# Fitting a minibinder to a pyrin domain

The surface covered by the binder is mostly helical. It includes the first turns of two helices, a neighboring loop, and a hydrophobic patch edged with polar side chains. It belongs to a pyrin domain-containing protein from Percomorphaceae, and the sequence here may be just one domain of that protein.

Target: MTKIKEDLWNTLEDLTHEQLKQFQWFLKQENILEGFSAIPEARLERADRQDTVDRMVEKYGCTAALQMSIRILEKISRNDLAERLSSNSLQVKGMLKESKNTNLKNIK

Starting binder, 66 residues: SNEEEERHLLELASIINSEPDVALARRKAERFLREVIEKAYPGSPQPIIFKEIMLYMLRLKAKRQQ

Predicted starting complex, target first:
């Protein structure tokens, strides 16, 4: 399993069942990423979190799957997960390291 | 392949993260996109996605330097 695929899997583990349904609904829409077609509903029917990651990476490759996931997480109001996913996969942990003397208010 | 995409993404990330100057990081990353990514994924939408990720990373880098 690639690191990006593992990061995606860990991120989707933190979705509630309803949030997973919302995530999958966006995957079925056209125009999530320009140039990439939607995942057919039949491929997501009864898909759990691991299945959902597998289908994204299989269809789009890990790079597009990563960007698509960040975008969808923002759309379902899980910006916390979008930021965590991007920090982990893009190795920008310096943004989260923070803080000086714990006055970390909105460092992100 | 997914392994190849991951190596390219990590290399892009390394280029941007290792250069303190945001303007220079951008120029190095744009060169990487032109010379490596566009040639590795011809006729594919992949270069567009790499560019979106590059821009996202540069925005995060600039924000950290404020």
């Amino acid at each position: 399993m690639t690191k990006i695929k593992e990061d995606l899997w860990n991120t989707l583990e933190d979705l509630t069942h309803e949030q997973l349904k919302q995530f999958q609904w966006f995957l079925k829409q056209e125009n999530i990423l320009e140039g990439f077609s939607a995942i057919p509903e039949a491929r997501l029917e009864r898909a759990d979190r691991q299945d959902t990651v597998d289908r994204m990476v299989e269809k789009y490759g890990c790079t597009a799957a990563l960007q698509m996931s960040i975008r969808i997480l923002e759309k379902i109001s899980r910006n916390d997960l979008a930021e965590r996913l991007s920090s982990n996969s893009l190795q920008v942990k310096g943004m989260l390291k923070e803080s000086k003397n714990t006055n970390l208010k909105n460092i992100k | 392949s997914n392994e190849e995409e991951e190596r390219h993404l990590l290399e892009l990330a390394s280029i941007i993260n290792s250069e303190p100057d945001v303007a220079l990081a951008r120029r190095k990353a744009e060169r990487f996109l032109r010379e490596v990514i566009e040639k590795a994924y011809p006729g594919s939408p992949q270069p567009i996605i790499f560019k979106e990720i590059m821009l996202y990373m540069l925005r995060l880098k600039a924000k950290r330097q404020q």

The binder meets this surface with its first and third helices. Structures and binding effects alike are computed rather than measured, and may be mistaken. Each round makes one change to the reference, meaning the best design so far, and only a change that improves on it is carried forward.

## The target's helix tips and neighboring loop

Round 1 changes glutamate 5 to tyrosine, and predicted binding drops sharply. In the binder's first helix, Glu5 hydrogen bonds to the backbone of target Cys62 and Thr63 and to the Thr63 side chain. Tyrosine yields no reliable pose. A helix's first turn exposes amide groups that suit a carboxylate, and a bulky neutral ring is probably a poor substitute.

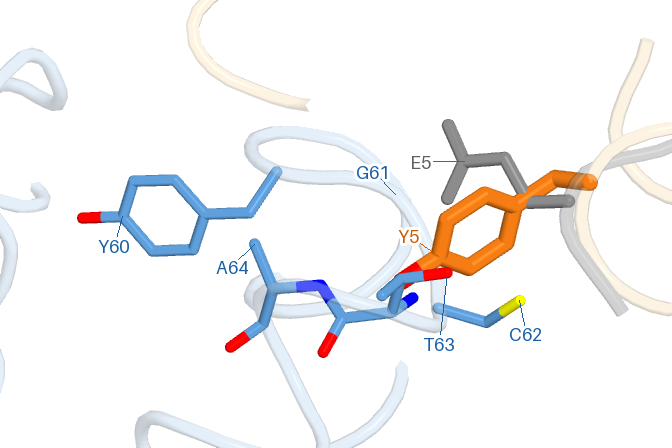
Glutamate 5 to tyrosine, overlaid on the reference pose, with the old side chain gray, the new one orange and target Tyr60 through Ala64 blue. The close-ups each come from a single predicted structure, whose polar contacts are dashed; some don't hold up in repeat predictions, and the text doesn't count them.

In round 2, glutamine 46 to tryptophan is predicted to be highly detrimental. Gln46, in the binder's third helix, only grazes target Phe36, Tyr60, Thr63 and Ala64. The variant cannot be placed with confidence, perhaps because an indole needs more room than these residues leave.

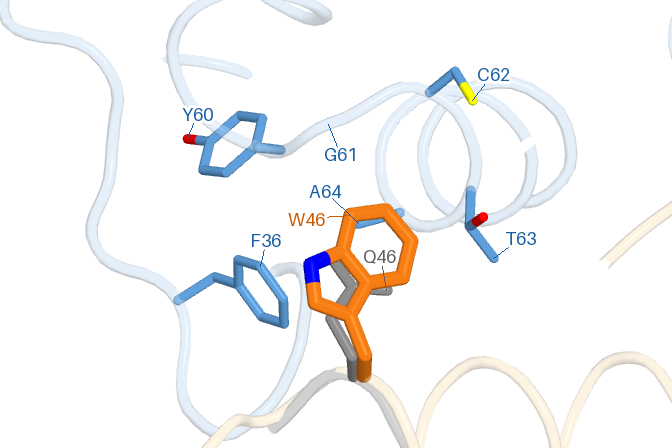
Glutamine 46 to tryptophan, overlaid on the reference pose near target Phe36, Tyr60 and Thr63.

Round 3 changes glutamate 6 to aspartate, and the expected result is an inferior binder. From the first helix, Glu6 lies against target Thr2, Lys3 and Ile4, hydrogen bonding to the backbone of the latter two. Aspartate keeps the charge but gives no dependable pose, suggesting that it is too short.

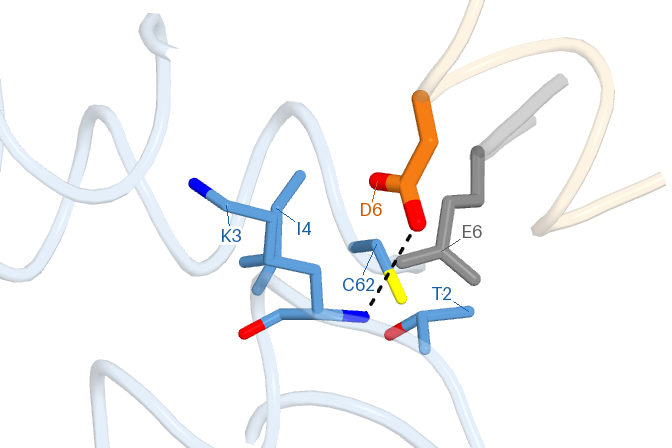
Glutamate 6 to aspartate beside target Thr2, Lys3 and Ile4.

Round 4, glutamine 46 to proline, is modelled as very unfavorable. Glutamine's light contacts around target Phe36 and Tyr60 give way to an uncertain placement. Proline removes the polar side chain and constrains the backbone, and either could unsettle this end of the binder's third helix.

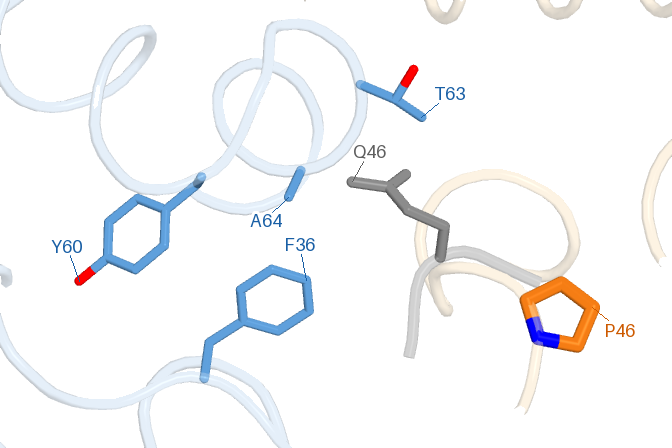
Glutamine 46 to proline, overlaid on the reference pose near target Phe36, Tyr60 and Ala64.

Round 5 tests isoleucine 49 to asparagine, and the computed verdict is a loss. Ile49, in the third helix, nestles among target Leu33, Phe36, Thr63, Ala64 and Gln67. The variant docks differently, with a backbone hydrogen bond between binder Asn49 and target Leu104. The original, largely nonpolar site probably accommodates an amide poorly.

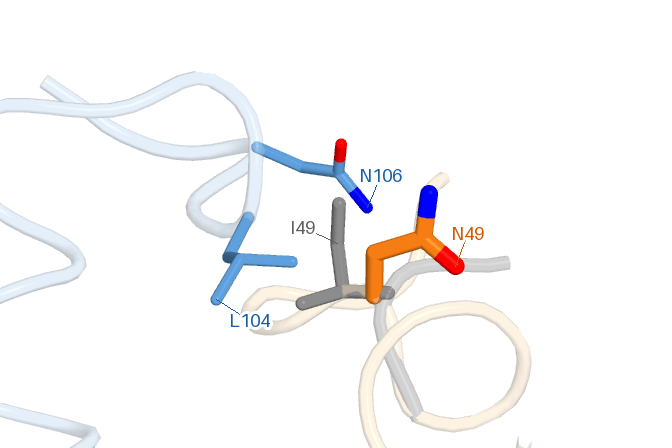
Isoleucine 49 to asparagine near target Leu104 and Asn106, with the old binder overlaid on the new pose.

## The rim and the binder's supporting helix

In round 6, leucine 10 to tyrosine roughly keeps the predicted strength of the reference. Leu10, in the first helix, brushes target Ser89 and Gln91, whereas tyrosine rests against target Val92. A new contact evidently need not bring a net benefit.

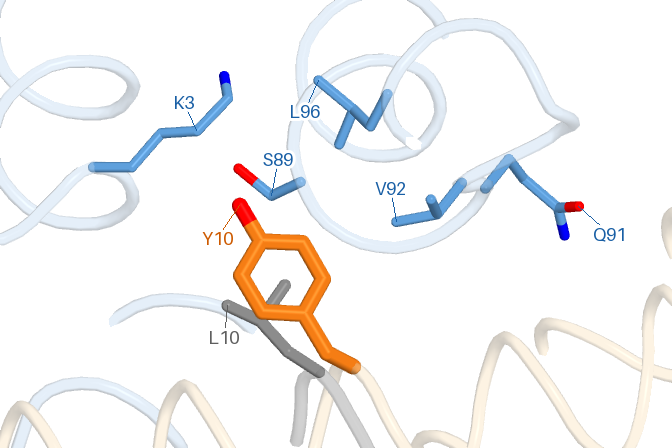
Leucine 10 to tyrosine among target Lys3, Ser89, Gln91 and Val92.

Given arginine 64 to lysine in round 7, modelled binding stays about level. Near the end of the binder's third helix, arginine skims target Met95, and lysine settles more fully against it. Both are long, flexible and positively charged, which may explain their similar performance.

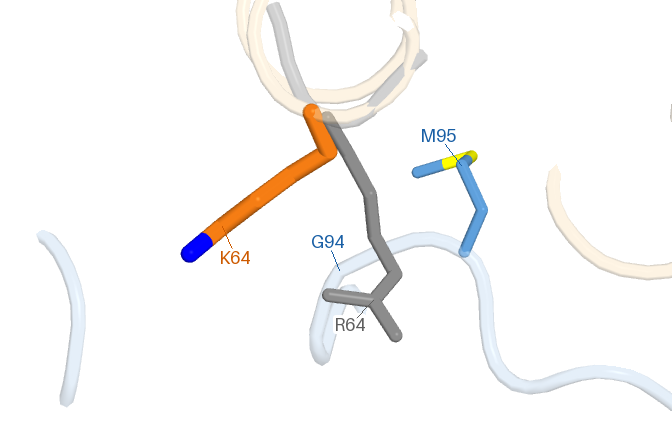
Arginine 64 to lysine near target Gly94 and Met95, with the old binder overlaid on the new pose.

In round 8, changing the binder's leucine 33 to phenylalanine is detrimental to predicted binding. Neither side chain makes a consistent target contact from the second helix, so contacts do not explain the result. The larger ring might disturb the binder's own packing.

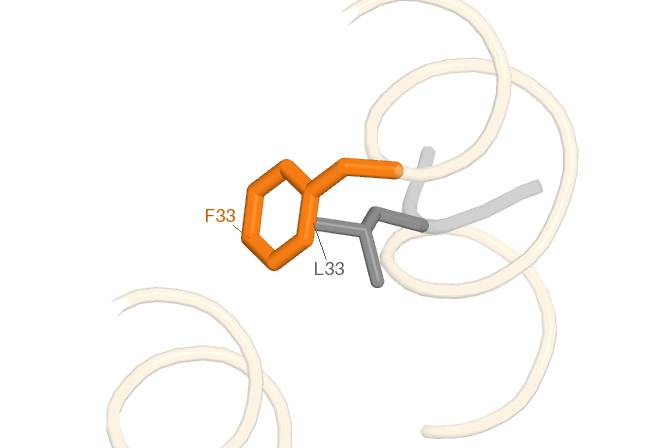
The binder's leucine 33 to phenylalanine, with no target residue close enough to draw.

With glutamate 52 to valine in round 9, the binder is expected to be weaker. Glu52, in the third helix, forms a salt bridge with target Arg71, while the valine variant has no trustworthy pose. Losing the charge pair is a likely cause, and valine's low helix propensity may contribute.

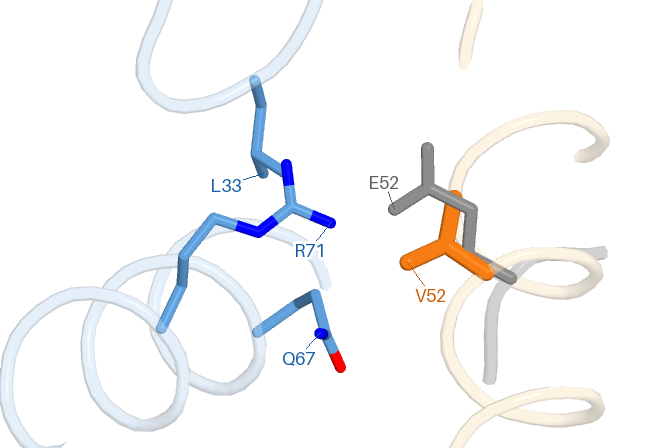
Glutamate 52 to valine near target Leu33, Gln67 and Arg71.

## Along and behind the binder's first helix

Round 10, glutamate 6 to glutamine, has essentially no predicted effect. Glutamine stays against target Ile4 but gives up the backbone hydrogen bonds and the packing with target Thr2 and Lys3. Considered alongside aspartate, this suggests that reach matters more than charge here.

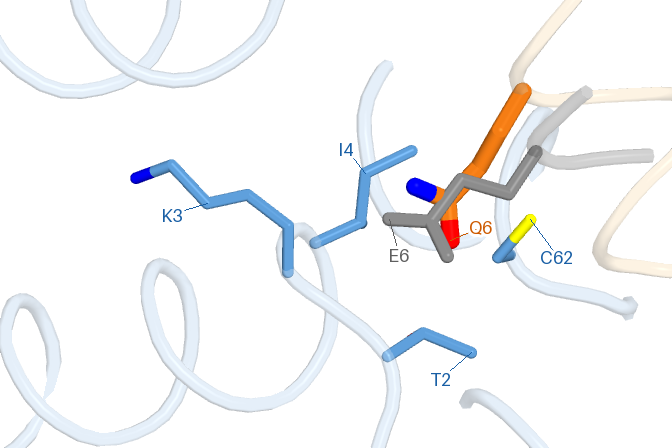
Glutamate 6 to glutamine beside target Thr2, Lys3 and Ile4.

Round 11 tests glutamate 38 to leucine, and the computed verdict is neutral. This second-helix position has no lasting target contact before or after. Elsewhere, binder Glu6 loses its packing against target Thr2, apparently at little cost.

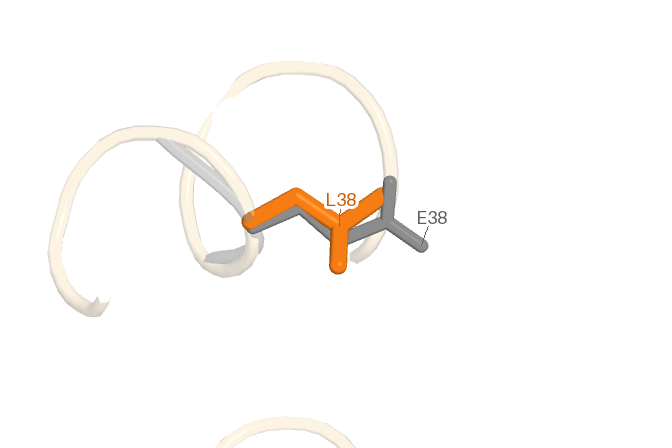
Glutamate 38 to leucine, with the old binder overlaid on the new pose and no target residue nearby.

In round 12, alanine 13 to serine about matches the reference in modelled strength. Ala13, in the first helix, scarcely reaches target Leu90, while serine hydrogen bonds to that residue's backbone. Binder Ile49 also loses contact with target Gln67. The new bond may only repay the cost of taking a hydroxyl out of water.

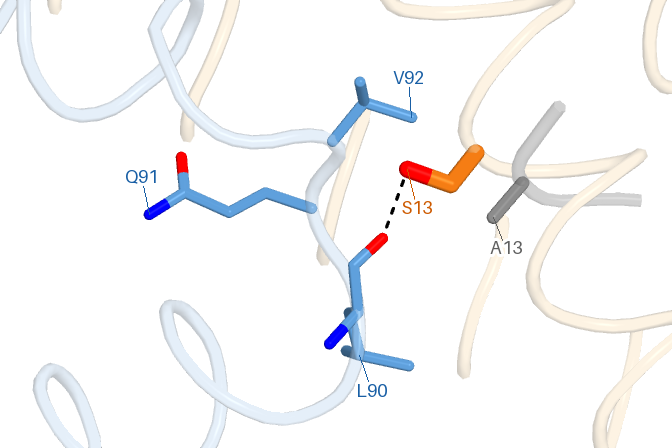
Alanine 13 to serine beside target Leu90, Gln91 and Val92.

Round 13 changes glutamate 5 to lysine, and predicted binding falls steeply. In place of the hydrogen bonds to target Cys62 and Thr63, there is no convincing pose. Lysine cannot accept those bonds and brings positive charge to a helix's positive end. Like tyrosine, it points to a need for an acceptor here.

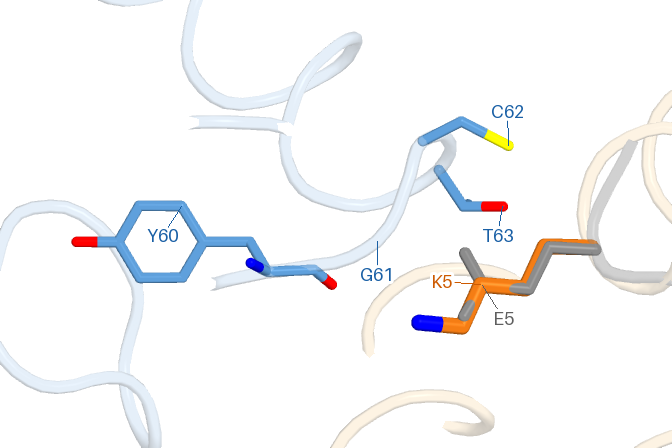
Glutamate 5 to lysine, overlaid on the reference pose near target Tyr60 through Thr63.

In round 14, leucine 10 to phenylalanine is beneficial for predicted binding, and the variant becomes the reference. Leucine's glancing contacts with target Ser89 and Gln91 are replaced by packing against target Lys3, whose hydrocarbon stem can support a flat ring. Tyrosine settles against target Val92 instead, so its hydroxyl may favor a less useful placement.

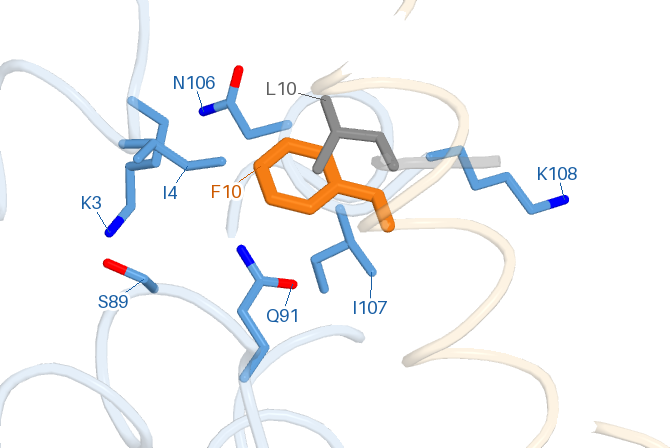
Leucine 10 to phenylalanine among target Lys3, Ile4, Ser89 and Gln91.

## From target Phe36 across to Leu90

With glutamine 46 to threonine in round 15, the design is expected to be a poorer binder. Gln46 lightly touches target Tyr60 and Thr63 in this reference, whereas threonine holds no regular contact. Together with tryptophan and proline, this suggests that the site prefers a slender, flexible polar side chain.

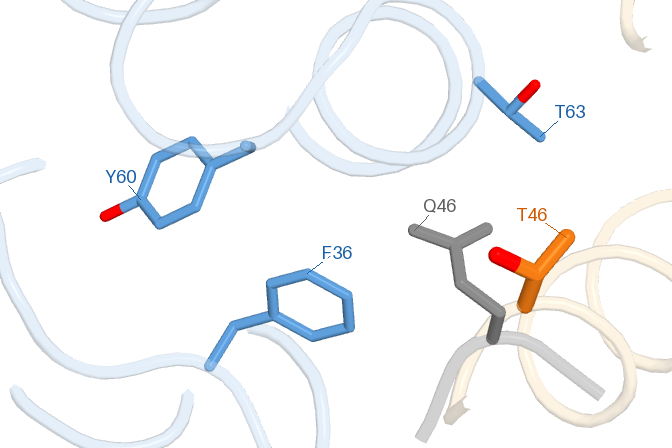
Glutamine 46 to threonine near target Phe36, Tyr60 and Thr63.

Round 16, asparagine 17 to isoleucine, has little computed effect. Asn17, in the first helix, hydrogen bonds to the backbone of target Gln91 and leans on Val92; isoleucine just grazes target Leu90 and Gln91. Meanwhile, binder Leu60 meets target Glu83 and binder Arg64 hydrogen bonds to target Ser87, possibly compensating.

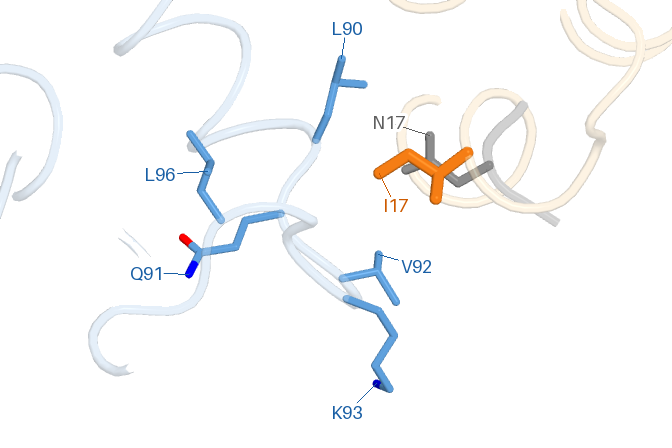
Asparagine 17 to isoleucine beside target Leu90, Gln91 and Val92.

Round 17 tests isoleucine 53 to methionine, and the predicted verdict is a gain, so it joins Phe10 in the reference. From the third helix, methionine keeps isoleucine's contacts with target Gln67 and Leu90 and adds Leu66. Its longer, unbranched chain probably fills this patch better. Binder Phe10 and Tyr56 also gain packing against target Ile4 and Leu90, respectively, while binder Leu9 and Ile49 lose it with target Thr63 and Gln67.

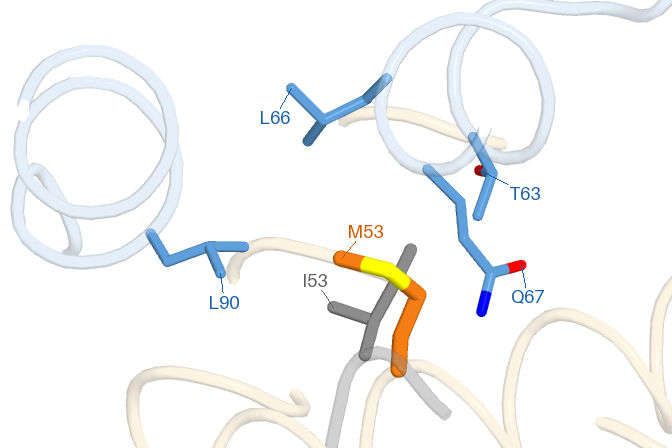
Isoleucine 53 to methionine among target Thr63, Leu66, Gln67 and Leu90.

In round 18, phenylalanine 10 to glutamate loses modelled strength against the reference. The ring lies against target Lys3 and Ile4, but glutamate finds no stable partner, even with that lysine available. Nonpolar packing appears more useful here than an opposite charge.

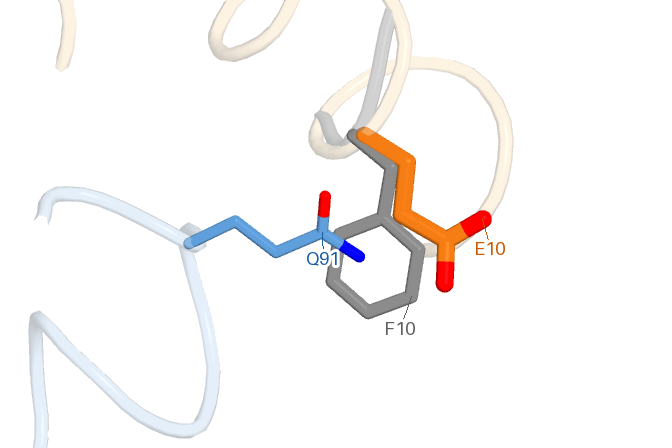
Phenylalanine 10 to glutamate near target Gln91, with the old binder overlaid on the new pose.

Given isoleucine 49 to alanine in round 19, predicted binding rises greatly, and the change is kept. Alanine retains contact with target Phe36, Thr63 and Ala64 but gives up Leu33. Binder Glu5, Leu9 and Gln46 gain packing against target Gly61, Thr63 and Phe36, respectively. Binder Asn2 and Glu52 lose hydrogen bonds to the target's Cys62 backbone and Gln67, and binder Tyr56 leaves target Leu90. A smaller residue may let the helices seat better, without the polarity that asparagine brings.

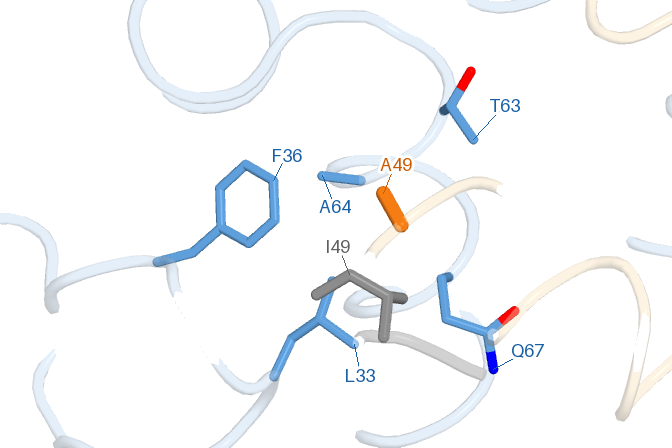
Isoleucine 49 to alanine among target Leu33, Phe36, Thr63 and Ala64.

## The whole interface

The best design combines leucine 10 to phenylalanine, isoleucine 53 to methionine and isoleucine 49 to alanine. It is predicted to bind far better than the start, with a confidently modelled interface.

Final binder: SNEEEERHLFELASIINSEPDVALARRKAERFLREVIEKAYPGSPQPIAFKEMMLYMLRLKAKRQQ

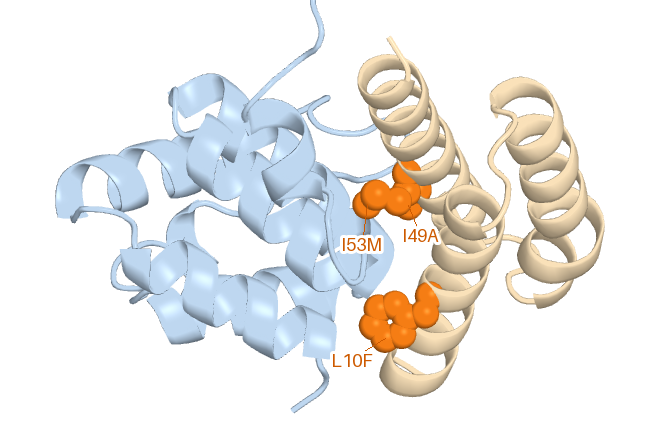
The final complex, with the target pale blue, the binder pale orange and side chains that differ from the start as orange spheres.

On the binder's first helix, the predictions favor glutamate at position 5 to accept hydrogen bonds from target Cys62 and Thr63. Beside target Lys3 and Ile4, they favor the reach of glutamate or glutamine at position 6 and a nonpolar ring at position 10.

On the third helix, they favor glutamine at position 46, which in the final model hydrogen bonds to the backbone of target Tyr60, and a small nonpolar residue at 49 against target Phe36. They also prefer methionine at 53 to reach target Leu66, and glutamate at 52 opposite target Arg71. Binder Leu9, Ala13 and Met57 join Met53 in a nonpolar cover over target Leu90. Binder positions 13, 17, 38 and 64 each tolerate the one alternative tried.

The predictions argue against tyrosine or lysine at binder position 5, a shortened side chain at 6, an acid at 10, and phenylalanine at 33. Along the third helix, they discourage a bulky, rigid or short branched residue at 46, a polar amide at 49, and trading the salt bridge at 52 for valine.